Engineer: The target is a DUF1846 domain-containing protein from Atopobiaceae: KILGQSPYQSPTDMGVNMVGFAITDDDACREASKMEIVRRYFQACVAVKRTGMGAEQVERLEIIMKKAGVDKNFSPARSAALTREQVTGAPAGAMVMPDGSVVTGKTSARLGAASSLLMNALKHVTGVDMELEVISDSAIEPISRLKTHFLGSKNPRLHPDETLMALSITSATSEVAAQVLAGLEKLRGCDAFFSVIISADDEQVLRRLGINVCCEPKFERSTLFHA

The starting nanobody is: EVQLQASGGGLVQAGGSLRLSCAASRSDFIPLLWGWYRQAPGKQRELVASILTGDEELYPDSVKGRFAISRDNAENTVYLQMNSLKPEDTAVYYCNTFGRRSGEFWGQGTQVTVSS

This is the structural model for those sequences.
């Protein structure tokens, strides 16, 4: 099976590797390297948008991308996120699932784009109905009211960490919520892309879950709300 | 290496229908998502329909309710059923897809002309 891999893939620059379990995964390794370059490009662009500085790093990464044969259109997650935003008019995200599927999420009444994407990704990898409201309105509403009325938040929508806490609490009495929560480890290594810059805190939550995060380098139209 | 062959275009009267198809050249290619786009002379290419995992379909308002995207995974083919066509739908229609390891592929386009 391993010997049936196409030689055109130049599986390794340095030749054979007997511990090279990646010989059958040479395309995966090459794709991961290209995707990492693309991720760094978007991270640099976002940094320029946030700080006004760093254009040199963007220029260096553009040269690297050209040499690697990739451009910003390489990512299917980006394409899906931008398409979802175009259709719905709201910030959106997309994630490539372990099975190759692409899942999207958008800003909704209750959840920001990152939280919606996270919940949809969890439902996907755990086999839960994508239309099921796993965290009830009655669980979310008090959190939203507390943060906006007493804690100074201007965003009534749940961020990823708030969503995970709500999910964890719900799992104490809901078998479905427990099933969904158990899917977190399955998201490690997945590539996510957002149609707008999400907050640094939200990015960090997703990164601690092992999710690779990129954003289109533009802010949401209203600075009062983050995806 | 993967080539997309788009077909089904033609001339149709306003109110009519057409069905476009787009087939990938390799049976072992696994598309992640499909899209249909169109480009009228002097205009930018624009999204017409997209089909994602689980057969979720996305449409801009300009075609929602009139166009339907579908796919046949066994034939590595995506379809666009266009109903209630209007003269402003006149354009070259392009399909695209993404492979997990190989990025984006585009078809050559097929002309759709809607007479008033």
């Amino acid at each position: 099976k391993i010997l049936g891999q196409s030689p055109y893939q130049s599986p390794t620059d340095m030749g054979v590797n007997m511990v090279g379990f990646a010989i059958t995964d040479d395309d995966a390794c090459r794709e991961a390297s290209k995707m990492e370059i693309v991720r760094r490009y978007f991270q640099a662009c976002v940094a320029v948008k946030r700080t006004g500085m760093g254009a040199e790093q963007v220029e260096r990464l553009e040269i690297i991308m050209k040499k690697a044969g990739v451009d910003k259109n390489f990512s299917p997650a980006r394409s899906a996120a931008l398409t979802r935003e175009q259709v719905t008019g709201a910030p959106a995200g997309a994630m490539v699932m372990p099975d190759g599927s692409v899942v999207t999420g958008k800003t909704s009444a209750r959840l920001g784009a990152a939280s919606s994407l996270l919940m949809n990704a969890l439902k996907h990898v755990t086999g839960v109905d994508m239309e099921l409201e796993v965290i009830s309105d009655s669980a979310i509403e008090p959190i939203s009211r507390l943060k906006t009325h007493f804690l100074g938040s201007k965003n009534p929508r749940l961020h990823p960490d708030e969503t995970l806490m709500a999910l964890s609490i719900t799992s104490a009495t809901s078998e479905v919520a427990a099933q969904v929560l158990a899917g977190l480890e399955k998201l490690r290594g997945c590539d996510a892309f957002f149609s707008v810059i999400i907050s640094a805190d939200d990015e960090q939550v997703l990164r601690r879950l092992g999710i690779n995060v990129c954003c289109e380098p533009k802010f949401e139209r209203s600075t009062l709300f983050h995806a | 290496e993967v080539q997309l062959q788009a077909s089904g275009g033609g001339l149709v009267q306003a109110g009519g229908s057409l069905r476009l198809s787009c087939a990938a050249s390799r049976s072992d290619f696994i598309p992640l998502l499909w899209g249909w786009y169109r480009q009228a002379p002097g205009k930018q290419r624009e999204l017409v329909a997209s089909i994602l995992t689980g057969d979720e379909e996305l449409y801009p308002d300009s075609v929602k309710g009139r166009f339907a995207i579908s796919r046949d995974n066994a034939e590595n083919t995506v379809y666009l059923q266009m109903n209630s066509l209007k003269p402003e739908d006149t354009a070259v229609y392009y399909c695209n897809t993404f492979g997990r390891r190989s990025g984006e592929f585009w078809g050559q386009g097929t002309q759709v002309t809607v007479s008033s």

Where do they meet?

Analyst: Mainly across target N73 to V87, largely helical, and the strands and loop of target V96 to T104. Numbering is sequential along each chain, without an antibody scheme. All structures and binding effects here are modeled estimates, untested by experiment.

Engineer: Binder R100, in CDR3, hydrogen-bonds to the backbone of target P98 and rests against G100. What does R100->S do?

Analyst: Predicted binding is reduced, so the start remains the reference. No reliable pose emerges; serine may be too short to reach that backbone.

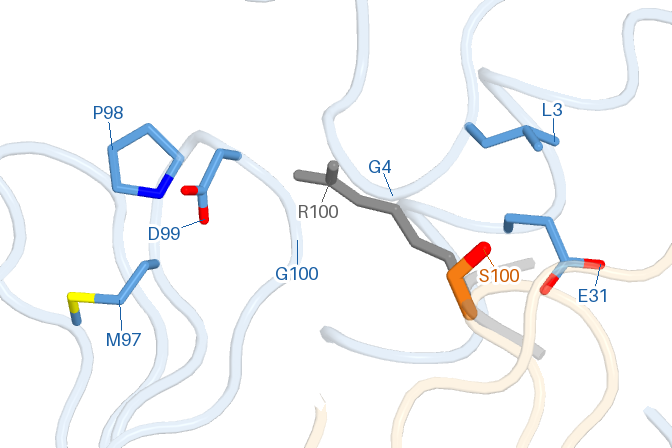
R100->S near target M97 to G100, with the old side chain gray, the new one orange and target residues blue. Dashes in these pictures mark polar contacts in a single prediction; the text goes by what most predictions agree on, which may be fewer bonds.

Engineer: And L58->F in CDR2, where leucine lies against target T83 and R84?

Analyst: Predicted binding is greatly improved, making this the reference. Phenylalanine keeps those contacts and adds target V87, so its larger ring probably covers the helix better.

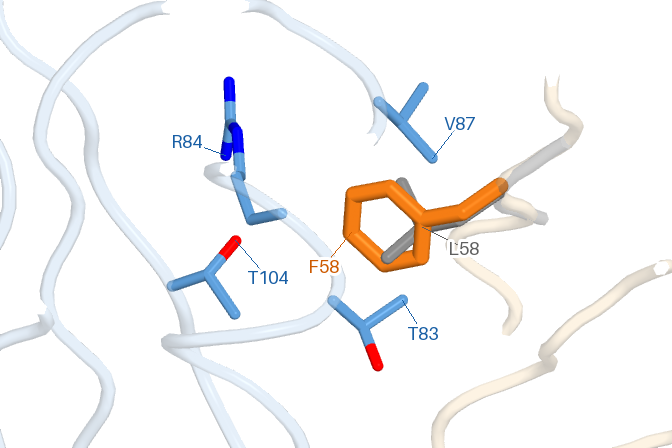
L58->F beside target T83, R84 and V87.

Engineer: Binder R100 now hydrogen-bonds to the backbone of target M97 and P98. What about R100->N?

Analyst: The predicted effect is strongly negative, and arginine stays. The variant cannot be placed with confidence, so lost backbone bonds are only a possible cause.

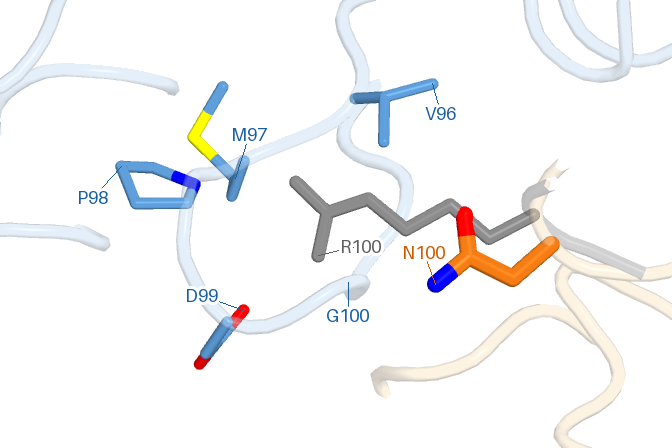
R100->N overlaid on the reference pose, near target V96 to G100.

Engineer: E56 in CDR2 forms a salt bridge with target R84 and a hydrogen bond with T104. How does E56->Q fare?

Analyst: Predicted affinity is higher, and the edit joins F58 in the reference. Glutamine keeps the bond to target T104 without the salt bridge. Perhaps a neutral amide costs less to remove from water than a charged group.

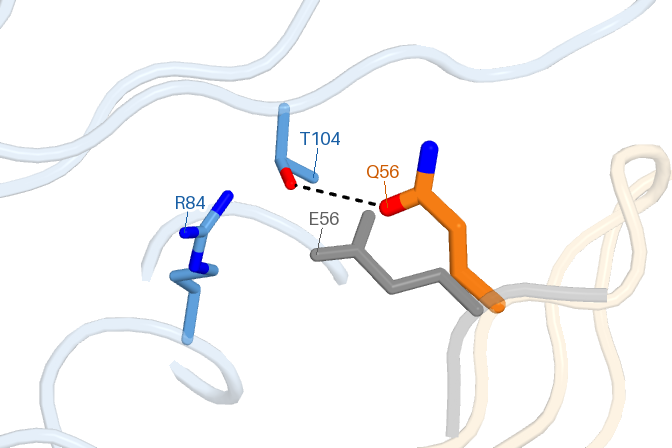
E56->Q beside target R84 and T104.

Engineer: What follows from L33->Q in CDR1, where leucine sits against target P76?

Analyst: It is predicted to be very damaging, so leucine is kept. There is no dependable pose, but a polar amide plausibly suits the nonpolar proline ring poorly.

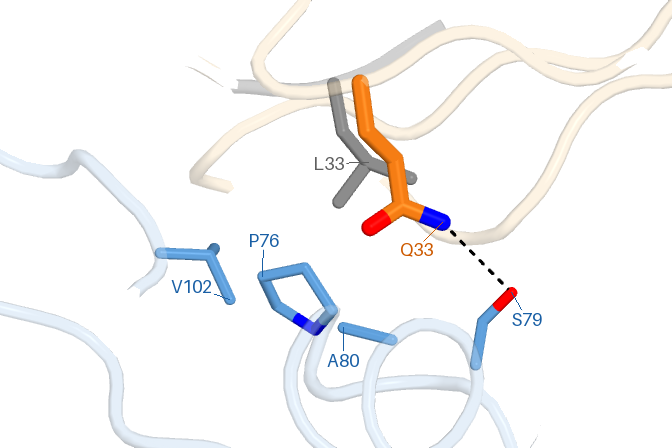
L33->Q among target P76, S79, A80 and V102.

Engineer: F98 in CDR3 covers target F74, S75, P76 and S79. What about F98->Q?

Analyst: Predicted affinity is much lower, and the reference stands. Glutamine still meets target P76 and hydrogen-bonds to S79 and the N73 backbone. Binder R100 loses its bond to target P98, while binder R101 shifts from target E31 to F74. The new polar bonds apparently cannot replace broad aromatic packing.

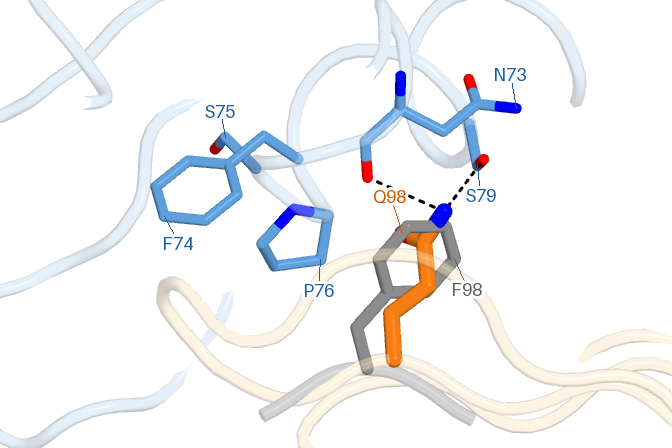
F98->Q beside target N73 to P76 and S79.

Engineer: With Q56 in place, binder R100 still bonds to target M97 and P98. What does R100->N do at this step?

Analyst: Predicted binding is essentially unchanged, and the reference keeps arginine. Asparagine makes no persistent contact. Binder R101 leaves target E31 for a salt bridge with D191, though close to the like-charged target R39. That rearrangement may compensate, suggesting that an edit's cost depends on its background.

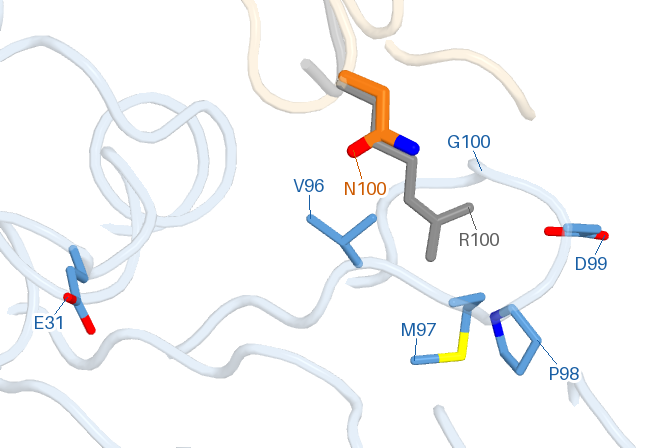
R100->N near target E31 and V96 to G100.

Engineer: Binder E104, in CDR3, only grazes target N73. How about E104->N?

Analyst: Predicted binding is sharply reduced, and the edit is dropped. The pose is uncertain, and so faint an original contact does not explain the loss.

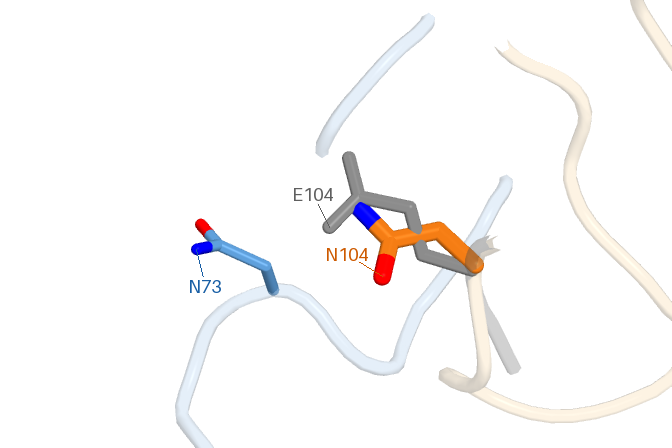
E104->N overlaid on the reference pose, beside target N73.

Engineer: Its neighbor G103 lightly brushes target F74. What does G103->Q give?

Analyst: A large negative predicted effect, so glycine stays. No clear placement emerges. CDR3 may need glycine's small size or backbone freedom here.

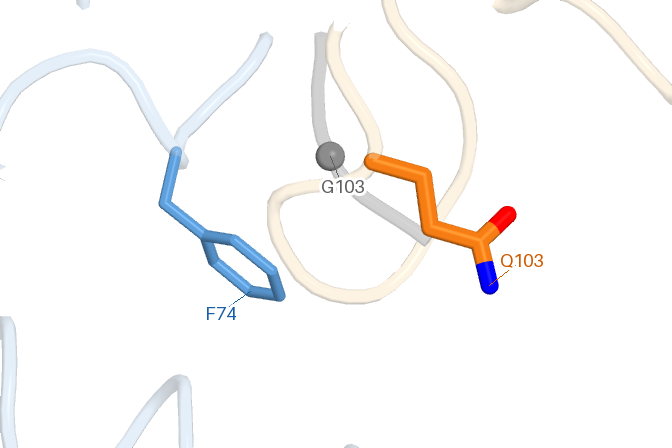
G103->Q overlaid on the reference pose, beside target F74.

Engineer: And S50->R in CDR2, where serine just reaches target T83?

Analyst: Predicted affinity is lower, leaving the reference as it is. Arginine hydrogen-bonds to target S79 and T83 and lies against the latter, so contacts alone do not account for this. Confining a long, charged side chain may cost more than they return.

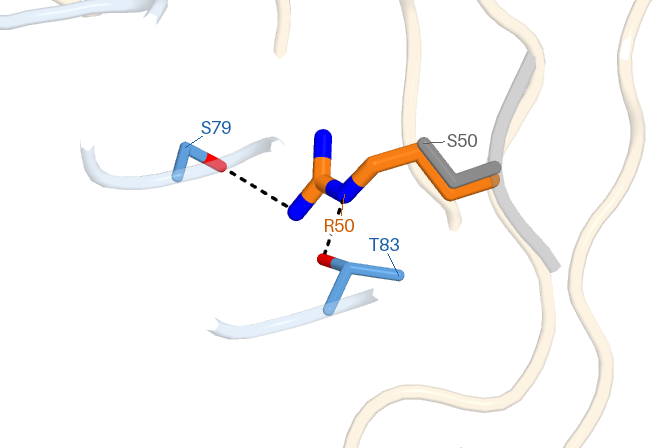
S50->R beside target S79 and T83.

Engineer: Back at binder E104, with its faint contact to target N73, what about E104->R?

Analyst: That is predicted to be highly damaging and is not adopted. No trustworthy pose results. Since both a neutral and a positive replacement do badly, the negative charge may matter, possibly for the loop's own shape.

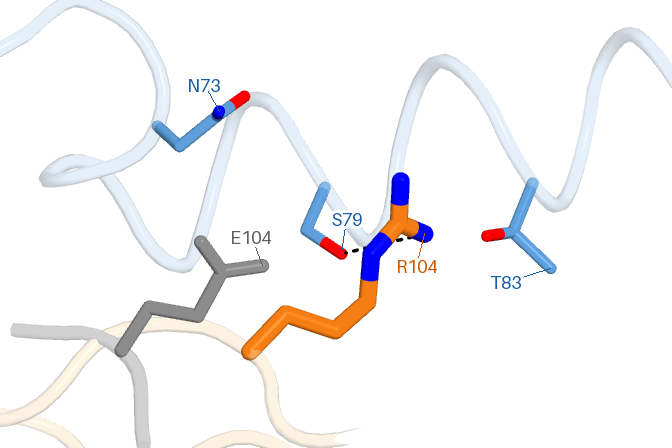
E104->R near target N73, S79 and T83.

Engineer: What happens with R100->K, at the arginine that bonds to the backbone of target M97 and P98?

Analyst: Predicted binding is greatly reduced, so arginine remains. Lysine merely skims target M35, P76, V96 and P98, and binder Q56 loses its bond to target T104. Positive charge alone seems insufficient to reproduce arginine's hydrogen bonding.

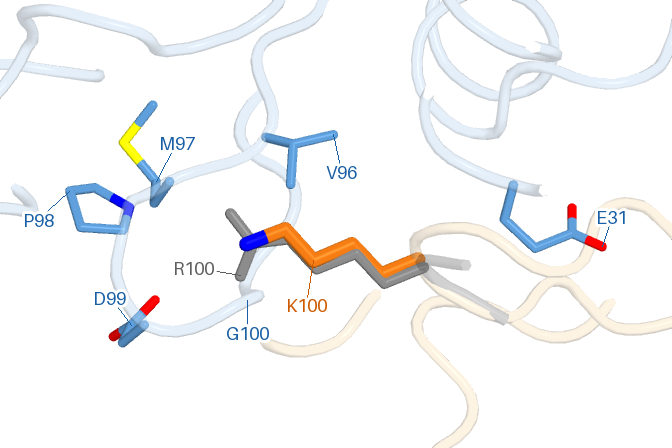
R100->K near target E31 and V96 to G100.

Engineer: How does G103->I fare, at the glycine that brushes target F74?

Analyst: Predicted affinity is far lower, and glycine is retained. Again the placement is unresolved. Polar and nonpolar replacements both suffer, which points toward a limit on space or backbone shape.

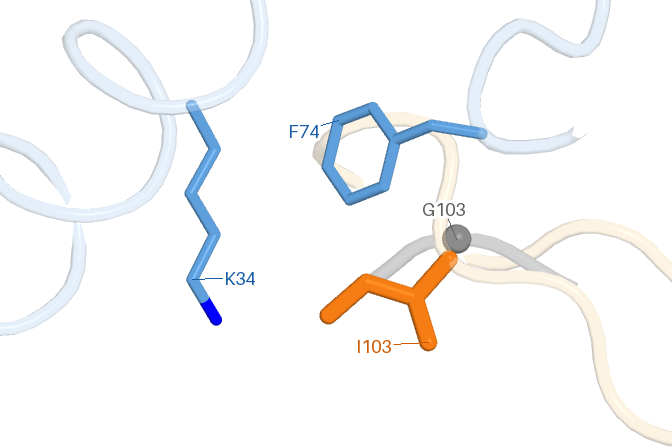
G103->I overlaid on the reference pose, near target K34 and F74.

Engineer: L32 in CDR1 nestles against target P76, G100 and V102. What about L32->Q?

Analyst: The predicted effect is negative, and the reference holds. Glutamine keeps target P76 and hydrogen-bonds to the G100 backbone but gives up V102, while binder R100 loses its bond to target M97. This patch probably prefers nonpolar packing.

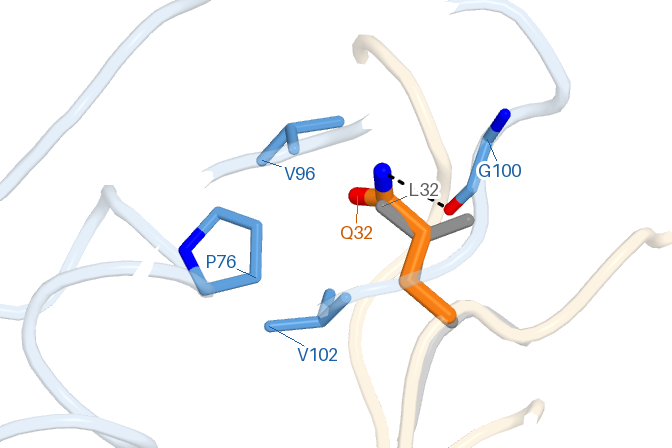
L32->Q among target P76, V96, G100 and V102.

Engineer: T53 in CDR2 touches target S101 and hydrogen-bonds to the V102 backbone. What does T53->N do?

Analyst: Predicted binding is improved, and this becomes the reference. Asparagine bonds to the backbone of target G100 and lies against G100 and S101, while its own backbone pairs with that of V102. Binder L52 gains target A80, and binder L32 loses target V102. A better hydrogen-bonding fit along the strand is the likely benefit.

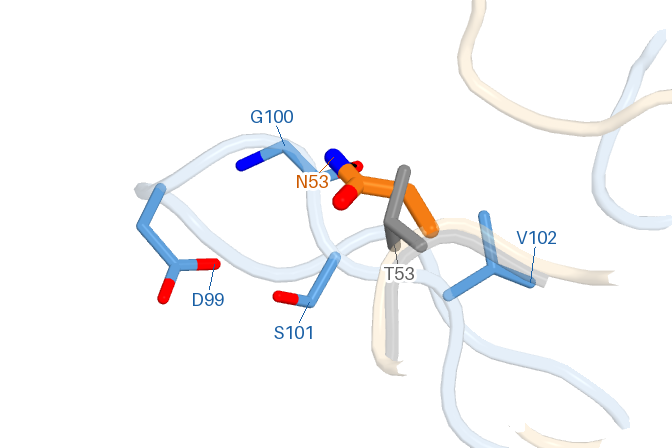
T53->N beside target D99 to V102.

Engineer: Which design comes out best overall?

Analyst: The one carrying T53->N + E56->Q + L58->F, with a confidently modeled interface and much higher predicted affinity than the start: EVQLQASGGGLVQAGGSLRLSCAASRSDFIPLLWGWYRQAPGKQRELVASILNGDQEFYPDSVKGRFAISRDNAENTVYLQMNSLKPEDTAVYYCNTFGRRSGEFWGQGTQVTVSS

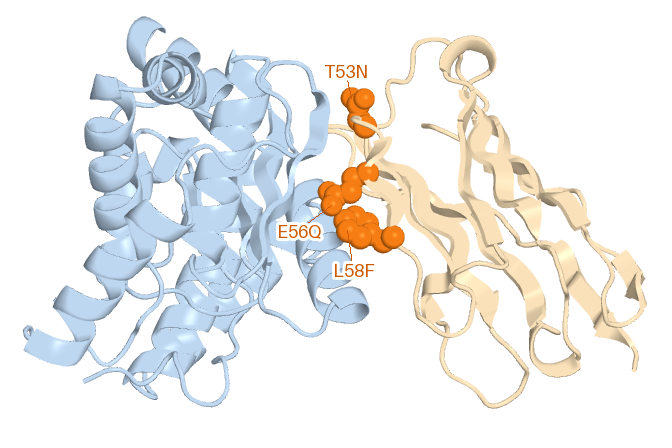
The whole final complex, with the target pale blue, the binder pale orange and the side chains from T53->N + E56->Q + L58->F as orange spheres.

Engineer: So what does this target want from a binder?

Analyst: The predictions favor nonpolar side chains around target P76, supplied by binder L32, L33 and aromatic F98, and another aromatic ring at binder 58 against the helix at target T83 and R84. Along the strand, they favor neutral amides: binder N53 at the backbone of target G100 and V102, and binder Q56 at target T104. Arginine is the safest choice at binder 100 for the backbone of target M97 and P98, with asparagine tolerated in only one background.

They disfavor glutamine in the nonpolar cluster, lysine or serine at binder 100, and arginine at binder 50, despite its added hydrogen bonds. They also favor keeping binder G103 and E104, even though both make little contact with the target.